# Fitting an antibody to stage III sporulation protein AH

This site on stage III sporulation protein AH, from Eubacteriales, poses a mixed chemical problem: acidic and basic side chains lie among hydrophobic ones and exposed backbone, and one antibody Fv must accommodate them all. Every structure and binding outcome here is computed, and none is measured.

Target: MWIFSTEPKGKSYEELIDFAASLCNEFMLVRRKKDNASENVKNLLKDLNEFIIEEKEQQSWPGTRIGGYALVYYFKLNDITKEIIKKYSEGLYSWIEPLLLQDLCFLKENREPWIINTAHEKFSFISNCSNDEIDKLTSISGIELEEI

Starting antibody: VH: EVQLQESGPSLVKPSQTLSLTCSVTGDVEILPQWSWIRKFPGNKLEYMGYIKPVPKTDYHPSLKSRISITRDTSKNQHYLQLSSVTTEDTATYYCANHEADYWGEGTLVTVSA VL: DIVLTQSPATLSVTPGDSVSLSCRASQSVYDYLHWYQQKSHESPRLLIKYADNLMSGIPSRFSGSGSGTDFTLSINSVETEDFGMYFCQQYYDQILTFGGGTKLEIK

Modelled complex:
Amino acid sequence: MWIFSTEPKGKSYEELIDFAASLCNEFMLVRRKKDNASENVKNLLKDLNEFIIEEKEQQSWPGTRIGGYALVYYFKLNDITKEIIKKYSEGLYSWIEPLLLQDLCFLKENREPWIINTAHEKFSFISNCSNDEIDKLTSISGIELEEI
Amino acid sequence: EVQLQESGPSLVKPSQTLSLTCSVTGDVEILPQWSWIRKFPGNKLEYMGYIKPVPKTDYHPSLKSRISITRDTSKNQHYLQLSSVTTEDTATYYCANHEADYWGEGTLVTVSA
Amino acid sequence: DIVLTQSPATLSVTPGDSVSLSCRASQSVYDYLHWYQQKSHESPRLLIKYADNLMSGIPSRFSGSGSGTDFTLSINSVETEDFGMYFCQQYYDQILTFGGGTKLEIK
């Protein structure tokens, strides 16, 4: 298991999203406050609406547990949605309420987490990965990983 | 579930280094970040800092020059060292996970001559 | 540093009263504000996460509200086991901070 020792930002973030889209078929975002009226969240969900696979009320998601329920969206990850993800943020840890939805995570087959992004803790890690994936990630300028 | 237990001396003299151990048992694989928090007489809480799974730490700026948090993964332990203590460092010391939803029982450390 | 100011410092009540405890942040923390209870001779206990999210196992007489800079912990019909210290904590900044606490005591 590997962690990001610095936040992927700017160009590094964009290249990370491109690489994630080549490996994963879904991503997820969390809405803790259902009455969040942010225009940015409204526009994000409008752009992603046709790519929603599932909406579930959950007490937990990768890296996080709460006592109540949050709304978790599962989206199709493809050449279109990866550009939407880049459009709304310039950094991995910016995926937090109120301006965005929380904790952008990338999922492999059967929703196996690949990137677990606890953005509200400014902490993210990679799971279910091969050495080849790590080698390719570390070739991206500005991506720094440490094994744990 | 996870259990945390602090251990170390209850009395330390001024100018010495306070050294505490946190022993972690249970399902430790899901809590990769460990912290130290202290409670002063008068019920003020201070988040002292935490250690990530790699050898990186974040410390409260007021403590940065004299605090060290380290870990031994083979023993499931993490350690606090606070150098050059004064009587103002008298407090109950807790270990916790980073989000502080799991806490140890706390250990009172008195700094006096 | 984000400073959290809790008021009142002490609140004396009779069991059965309803109370509100205030926490004010020096800058916006959105809803990244948590509430802890600490009874005598016990470790702190997380009551509420994200301003209003009641943790599992915490009685429903506890509730939280607010966002931005002004937050309230409410206890509807205080019970004898509720007396003790209450702390807010911000989780917005990289350096976490606690409020000074409110002591809830029997009148």

Numbering is sequential along each chain. Antibody residues are marked heavy or light, and unmarked residues are the target's. Each mutant is compared with the working design, the best so far.

## The target's Lys122 strand and Gly67 loop

Q: Heavy Lys52, in CDR-H2, has no stable contact. What does p.Lys52Gln do?

A: It is predicted to be beneficial and enters the working design. The glutamine hydrogen-bonds to the Lys122 backbone, and a neutral amide probably suits that basic neighbour better.

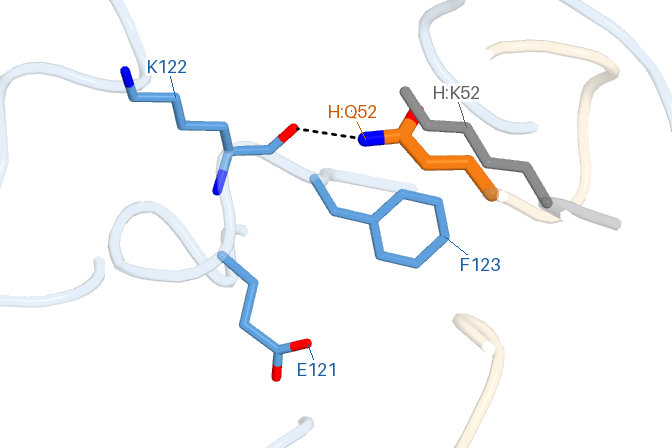
Heavy p.Lys52Gln near Glu121, Lys122 and Phe123, with the old side chain gray, the new one orange and target residues blue. The close-ups each come from a single predicted structure, whose polar contacts are dashed; the description keeps to bonds found in a majority of the models.

Q: Heavy Glu99 hydrogen-bonds to His120 and presses against Glu121, while light Asn53 grazes Lys33, Gly68 and Tyr69. What about heavy p.Glu99Ser with light p.Asn53Asp?

A: The mutant comes out ahead in the prediction, and both swaps stay. The serine only brushes Glu121, and the aspartate hydrogen-bonds to the Gly67 and Gly68 backbone. Relieved acid–acid repulsion, the new bonds or both could be responsible.

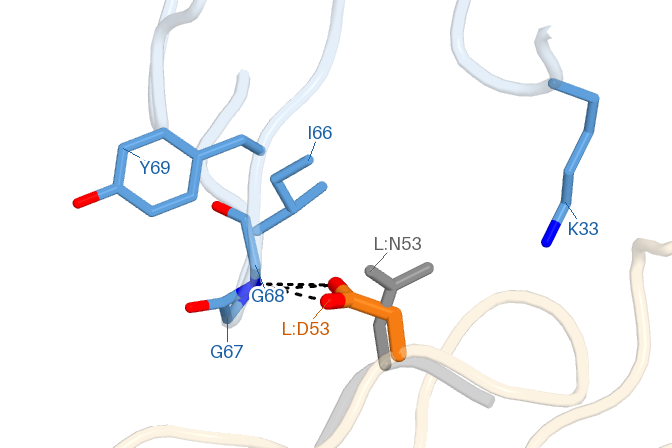
Light p.Asn53Asp beside Lys33 and the Ile66–Tyr69 stretch.

Q: Heavy Leu31, in CDR-H1, makes no lasting contact. Does p.Leu31Thr matter?

A: It is predicted to be neutral and is not kept. Threonine also stays clear of the target.

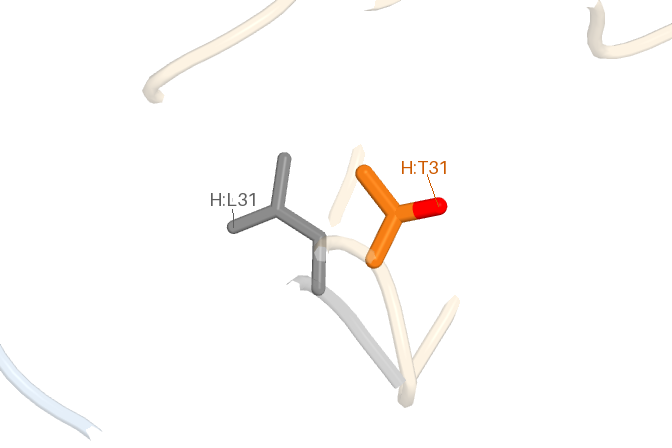
Heavy p.Leu31Thr, with no target residue close enough to draw.

Q: Light Lys49 bonds to the Arg65 backbone, light Asp53 holds the glycine loop, and light Ser56 skims Gly67. What follows from light p.Lys49Gly, p.Asp53Glu and p.Ser56Arg?

A: They are expected to hurt badly and are dropped. No reliable pose emerges. Disturbed backbone bonding is plausible, but no single swap can be blamed.

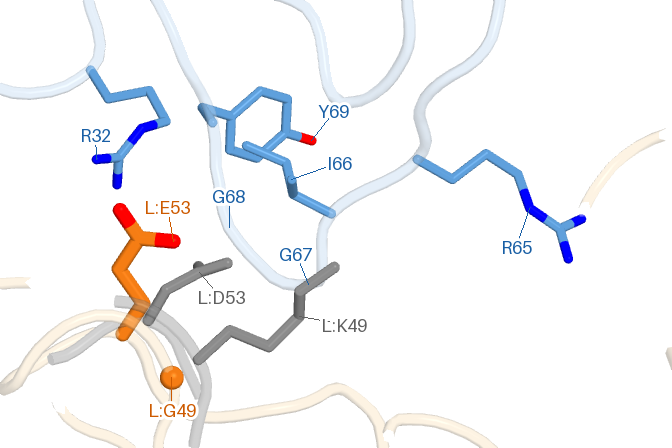
Light p.Asp53Glu and p.Lys49Gly near Arg32 and the Arg65–Tyr69 stretch.

Q: Heavy Gln52 now only grazes Lys122 and Phe123. Light Tyr91 rests on His120 and Glu121, hydrogen-bonding to the latter. How do heavy p.Gln52Tyr and light p.Tyr91Asp fare?

A: The pair scores below the working design. The new tyrosine meets Phe123, but the aspartate holds nothing steadily, and light Gln94 loses its grip on His120 through Lys122. Those losses may outweigh the aromatic contact.

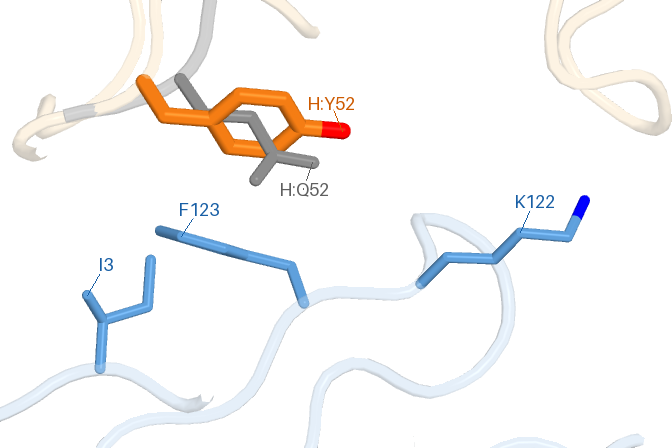
Heavy p.Gln52Tyr beside Ile3, Lys122 and Phe123.

## The light-chain face and nearby heavy loops

Q: Light Asp52 forms a salt bridge with Lys33, and light Leu54 brushes the glycine loop. What do light p.Asp52Ala and p.Leu54Phe do?

A: They are predicted to impair binding severely and are discarded. Alanine loses Lys33, while phenylalanine remains peripheral. The missing polar partner is the likelier cause, though it is not isolated.

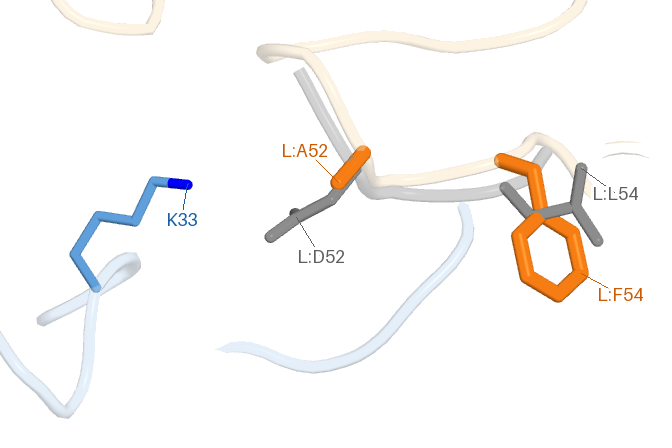
Light p.Leu54Phe and p.Asp52Ala, shown with Lys33.

Q: Heavy His98 bonds to Glu121, light Tyr30 covers Glu97 and Pro98, and light Tyr32 touches His120 and bonds to the Glu97 backbone. What about heavy p.His98Val with light p.Tyr30Val and p.Tyr32Met?

A: The mutant falls far behind in the prediction and cannot be placed with confidence. Losing these rings probably costs both surface coverage and hydrogen bonds.

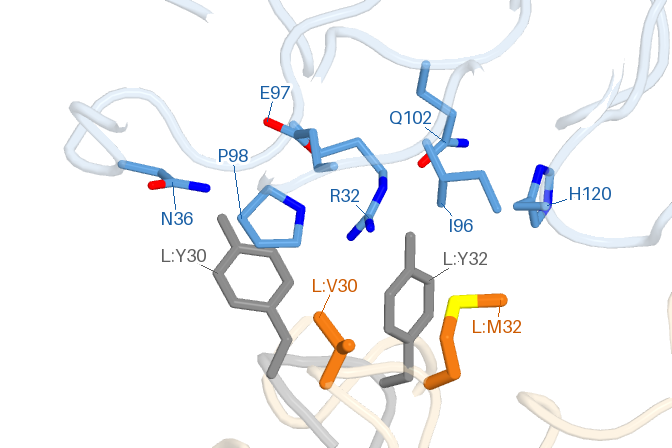
Light p.Tyr30Val and p.Tyr32Met near Glu97, Pro98 and His120.

Q: Heavy Val54 lies against Ile3 and Glu146, light Lys49 bonds to the Arg65 backbone, and light Tyr91 holds His120 and Glu121. What results from heavy p.Val54Ile with light p.Lys49Glu and p.Tyr91Thr?

A: The set is predicted to be neutral, so the working design stands. Isoleucine also reaches Ser5, and glutamate touches Ile66 and bonds to the Gly67 backbone. Threonine makes no stable contact, and light Asp53 releases Gly67. Gains and losses may cancel.

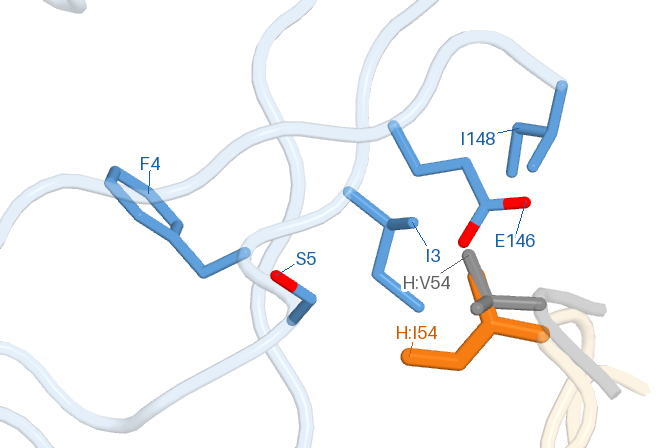
Heavy p.Val54Ile among Ile3, Ser5 and Glu146.

Q: Light Tyr30 and light Tyr32 flank Glu97, and light Asp53 bonds to the glycine loop. What happens with light p.Tyr30Leu, p.Tyr32Asp and p.Asp53Ile?

A: This is predicted to be strongly deleterious and is set aside. The pose is uncertain. Isoleucine's side chain cannot hydrogen-bond, and an aspartate near Glu97 may be repelled.

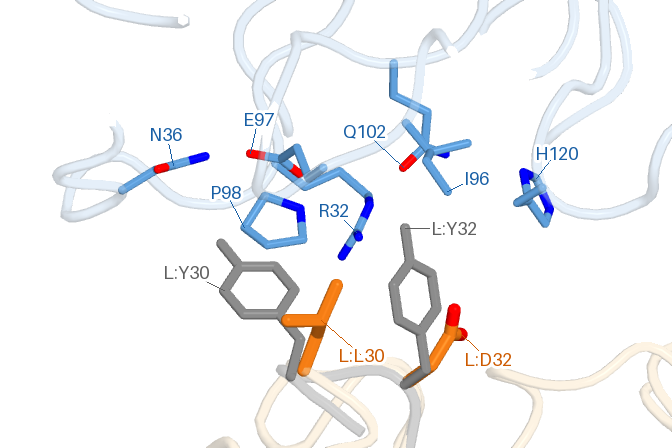
Light p.Tyr30Leu and p.Tyr32Asp, overlaid on the working design's pose, near Glu97, Pro98 and His120.

Q: Light Tyr50 lies against Arg32 and Ile66, and its backbone bonds to Lys33. What does p.Tyr50Pro do?

A: It scores far below the working design, with no trustworthy pose. Proline removes the aromatic ring and the backbone NH, and may also distort CDR-L2.

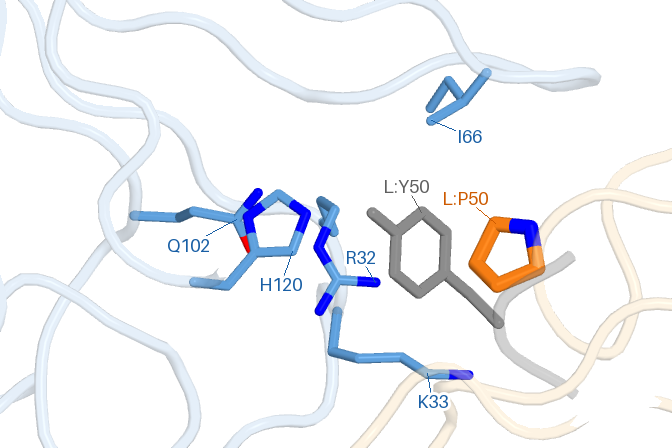
Light p.Tyr50Pro near Arg32, Lys33 and Ile66.

Q: Light Tyr32 engages Glu97 and His120, and light Tyr50 engages Arg32, Lys33 and Ile66. How do light p.Tyr32His and p.Tyr50Phe compare?

A: They are expected to hurt greatly and are not kept. Phenylalanine preserves the old contacts and adds His120, but histidine only skims the target. Light Tyr91 and light Gln94 also lose contacts with His120. Suspicion falls on the histidine, although the missing light Tyr50 hydroxyl could contribute.

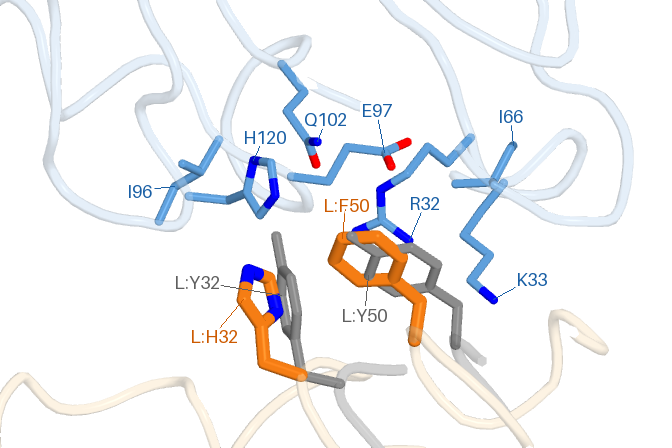
Light p.Tyr50Phe and p.Tyr32His near Arg32, Ile66, Glu97 and His120.

Q: Light Tyr91 sits on His120 and Glu121. What does p.Tyr91Asp do alone?

A: It is predicted to be deleterious and is dropped. Aspartate merely brushes His120, and light Gln94 again loses contacts. Since threonine was tolerated in combination, negative charge near Glu121 may matter more than the lost ring.

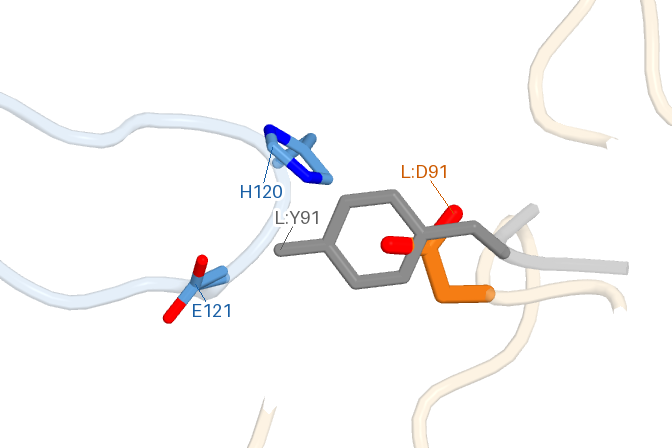
Light p.Tyr91Asp beside His120 and Glu121.

Q: Light Asp52 pairs with Lys33. What changes with p.Asp52Asn?

A: The prediction is level, and aspartate stays. Asparagine hydrogen-bonds to Lys33, suggesting that a polar partner suffices here without a full charge.

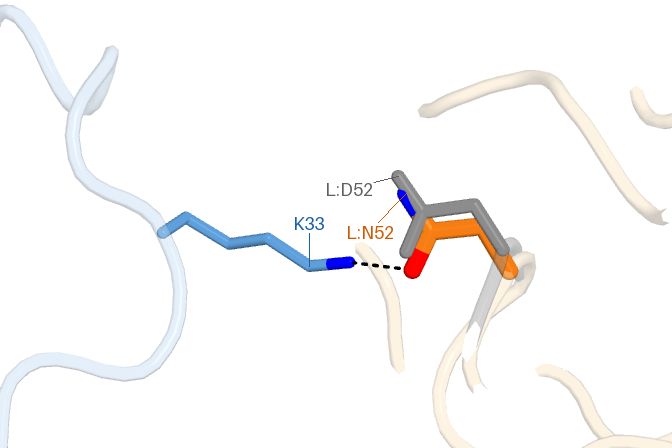
Light p.Asp52Asn beside Lys33.

## The target's Phe123 patch and Arg32–Lys33 pair

Q: Heavy Pro53 nestles against Ile3, Phe123 and Ile148. What about p.Pro53Asp?

A: It is predicted to impair binding sharply and is rejected. No dependable pose is found. A carboxylate probably suits this hydrophobic patch poorly, and the loop loses proline's rigidity.

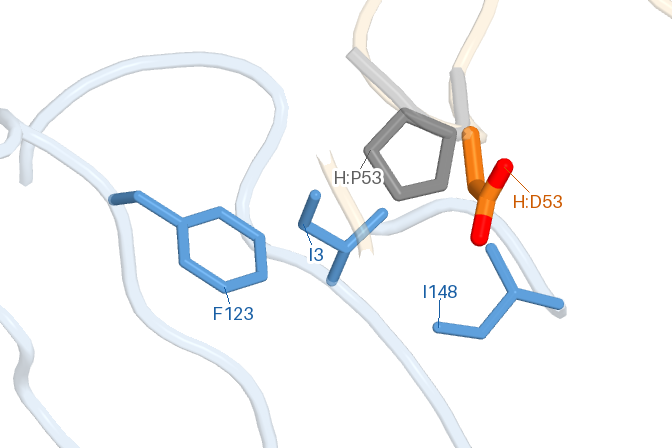
Heavy p.Pro53Asp among Ile3, Phe123 and Ile148.

Q: Heavy Pro32 touches Phe123, and light Asp31 forms salt bridges with Arg32 and Lys33. How do heavy p.Pro32Tyr and light p.Asp31Tyr fare?

A: They come out behind in the prediction and are not adopted. The heavy tyrosine finds no steady partner. The light one rests on Lys33 and bonds to Glu97, which may only partly repay the lost salt bridges.

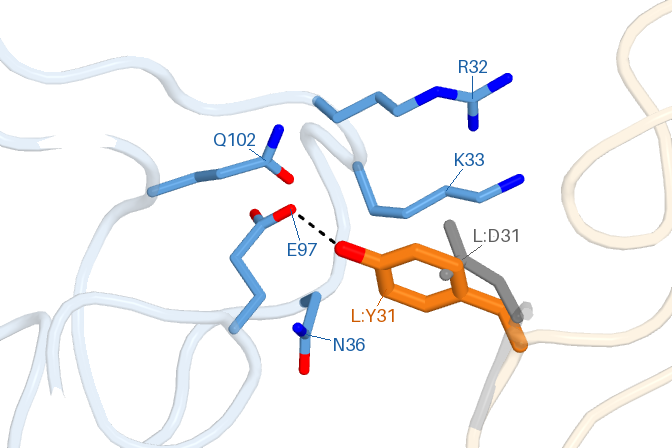
Light p.Asp31Tyr near Arg32, Lys33 and Glu97.

Q: Light Asp31 pairs with Arg32 and Lys33. What does p.Asp31Ile do?

A: It scores far below the working design, and its placement is unreliable. Isoleucine offers these basic residues neither charge nor a side-chain hydrogen bond, which likely explains the drop.

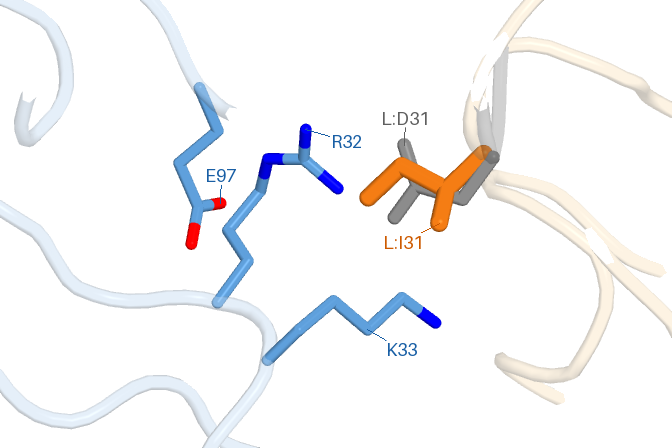
Light p.Asp31Ile, overlaid on the working design's pose, near Arg32, Lys33 and Glu97.

Q: Heavy Val28 and heavy Leu31 lack stable contacts, while heavy His98 bonds to Glu121. What comes of heavy p.Val28Leu, p.Leu31Thr and p.His98Arg?

A: They are predicted to improve binding greatly, and all are kept. The leucine stays off the target, but threonine now lies against Met1, Phe123 and Phe125. Arginine rests on Glu121 and bonds to its backbone, and its charge may suit that acid. Threonine alone was neutral, so the gain seems to need one or both of the other swaps.

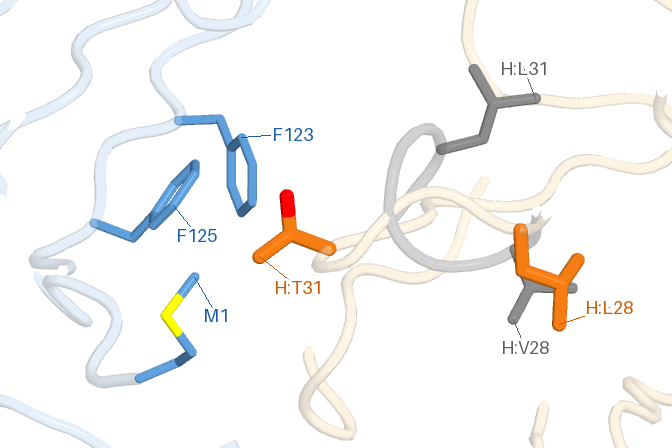
Heavy p.Leu31Thr and p.Val28Leu near Met1, Phe123 and Phe125, with the earlier antibody overlaid on the new pose.

## What the target wants

That mutant is the overall best, with a confidently modelled interface and a predicted standing far above the start. It carries heavy p.Val28Leu, p.Leu31Thr, p.Lys52Gln, p.His98Arg and p.Glu99Ser, plus light p.Asn53Asp.

Final antibody: VH: EVQLQESGPSLVKPSQTLSLTCSVTGDLEITPQWSWIRKFPGNKLEYMGYIQPVPKTDYHPSLKSRISITRDTSKNQHYLQLSSVTTEDTATYYCANRSADYWGEGTLVTVSA VL: DIVLTQSPATLSVTPGDSVSLSCRASQSVYDYLHWYQQKSHESPRLLIKYADDLMSGIPSRFSGSGSGTDFTLSINSVETEDFGMYFCQQYYDQILTFGGGTKLEIK

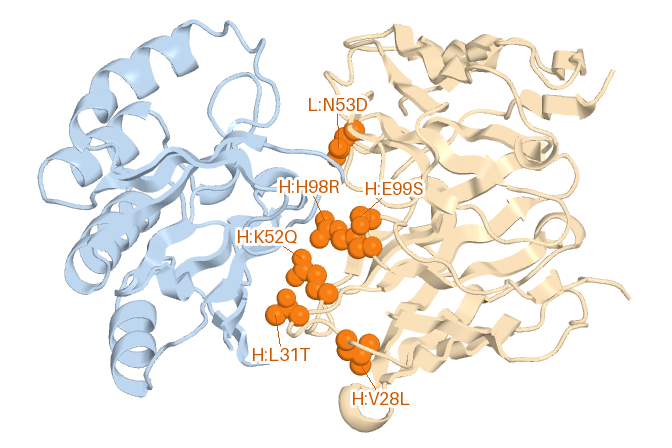
The final complex, with the target pale blue, the antibody pale orange and side chains that differ from the start as orange spheres.

The predictions favor compact, uncharged side chains on the hydrophobic patch around Phe123, as at heavy Thr31 and heavy Pro53, with a neutral amide at heavy 52. Around Glu121 they favor hydrogen-bond donors such as heavy Arg98 and light Tyr91, alongside a small residue at heavy 99.

Arg32 and Lys33 are best met by aspartate at light 31 and by aspartate or asparagine at light 52. Light Asp53 suits the glycine loop's backbone. Tyrosines at light 30, 32 and 50 are worth retaining, although the evidence for the first two comes only from combined swaps.

The predictions argue against acids beside Glu121 or on the hydrophobic patch, nonpolar replacements for the partners of Lys33, and proline at light 50.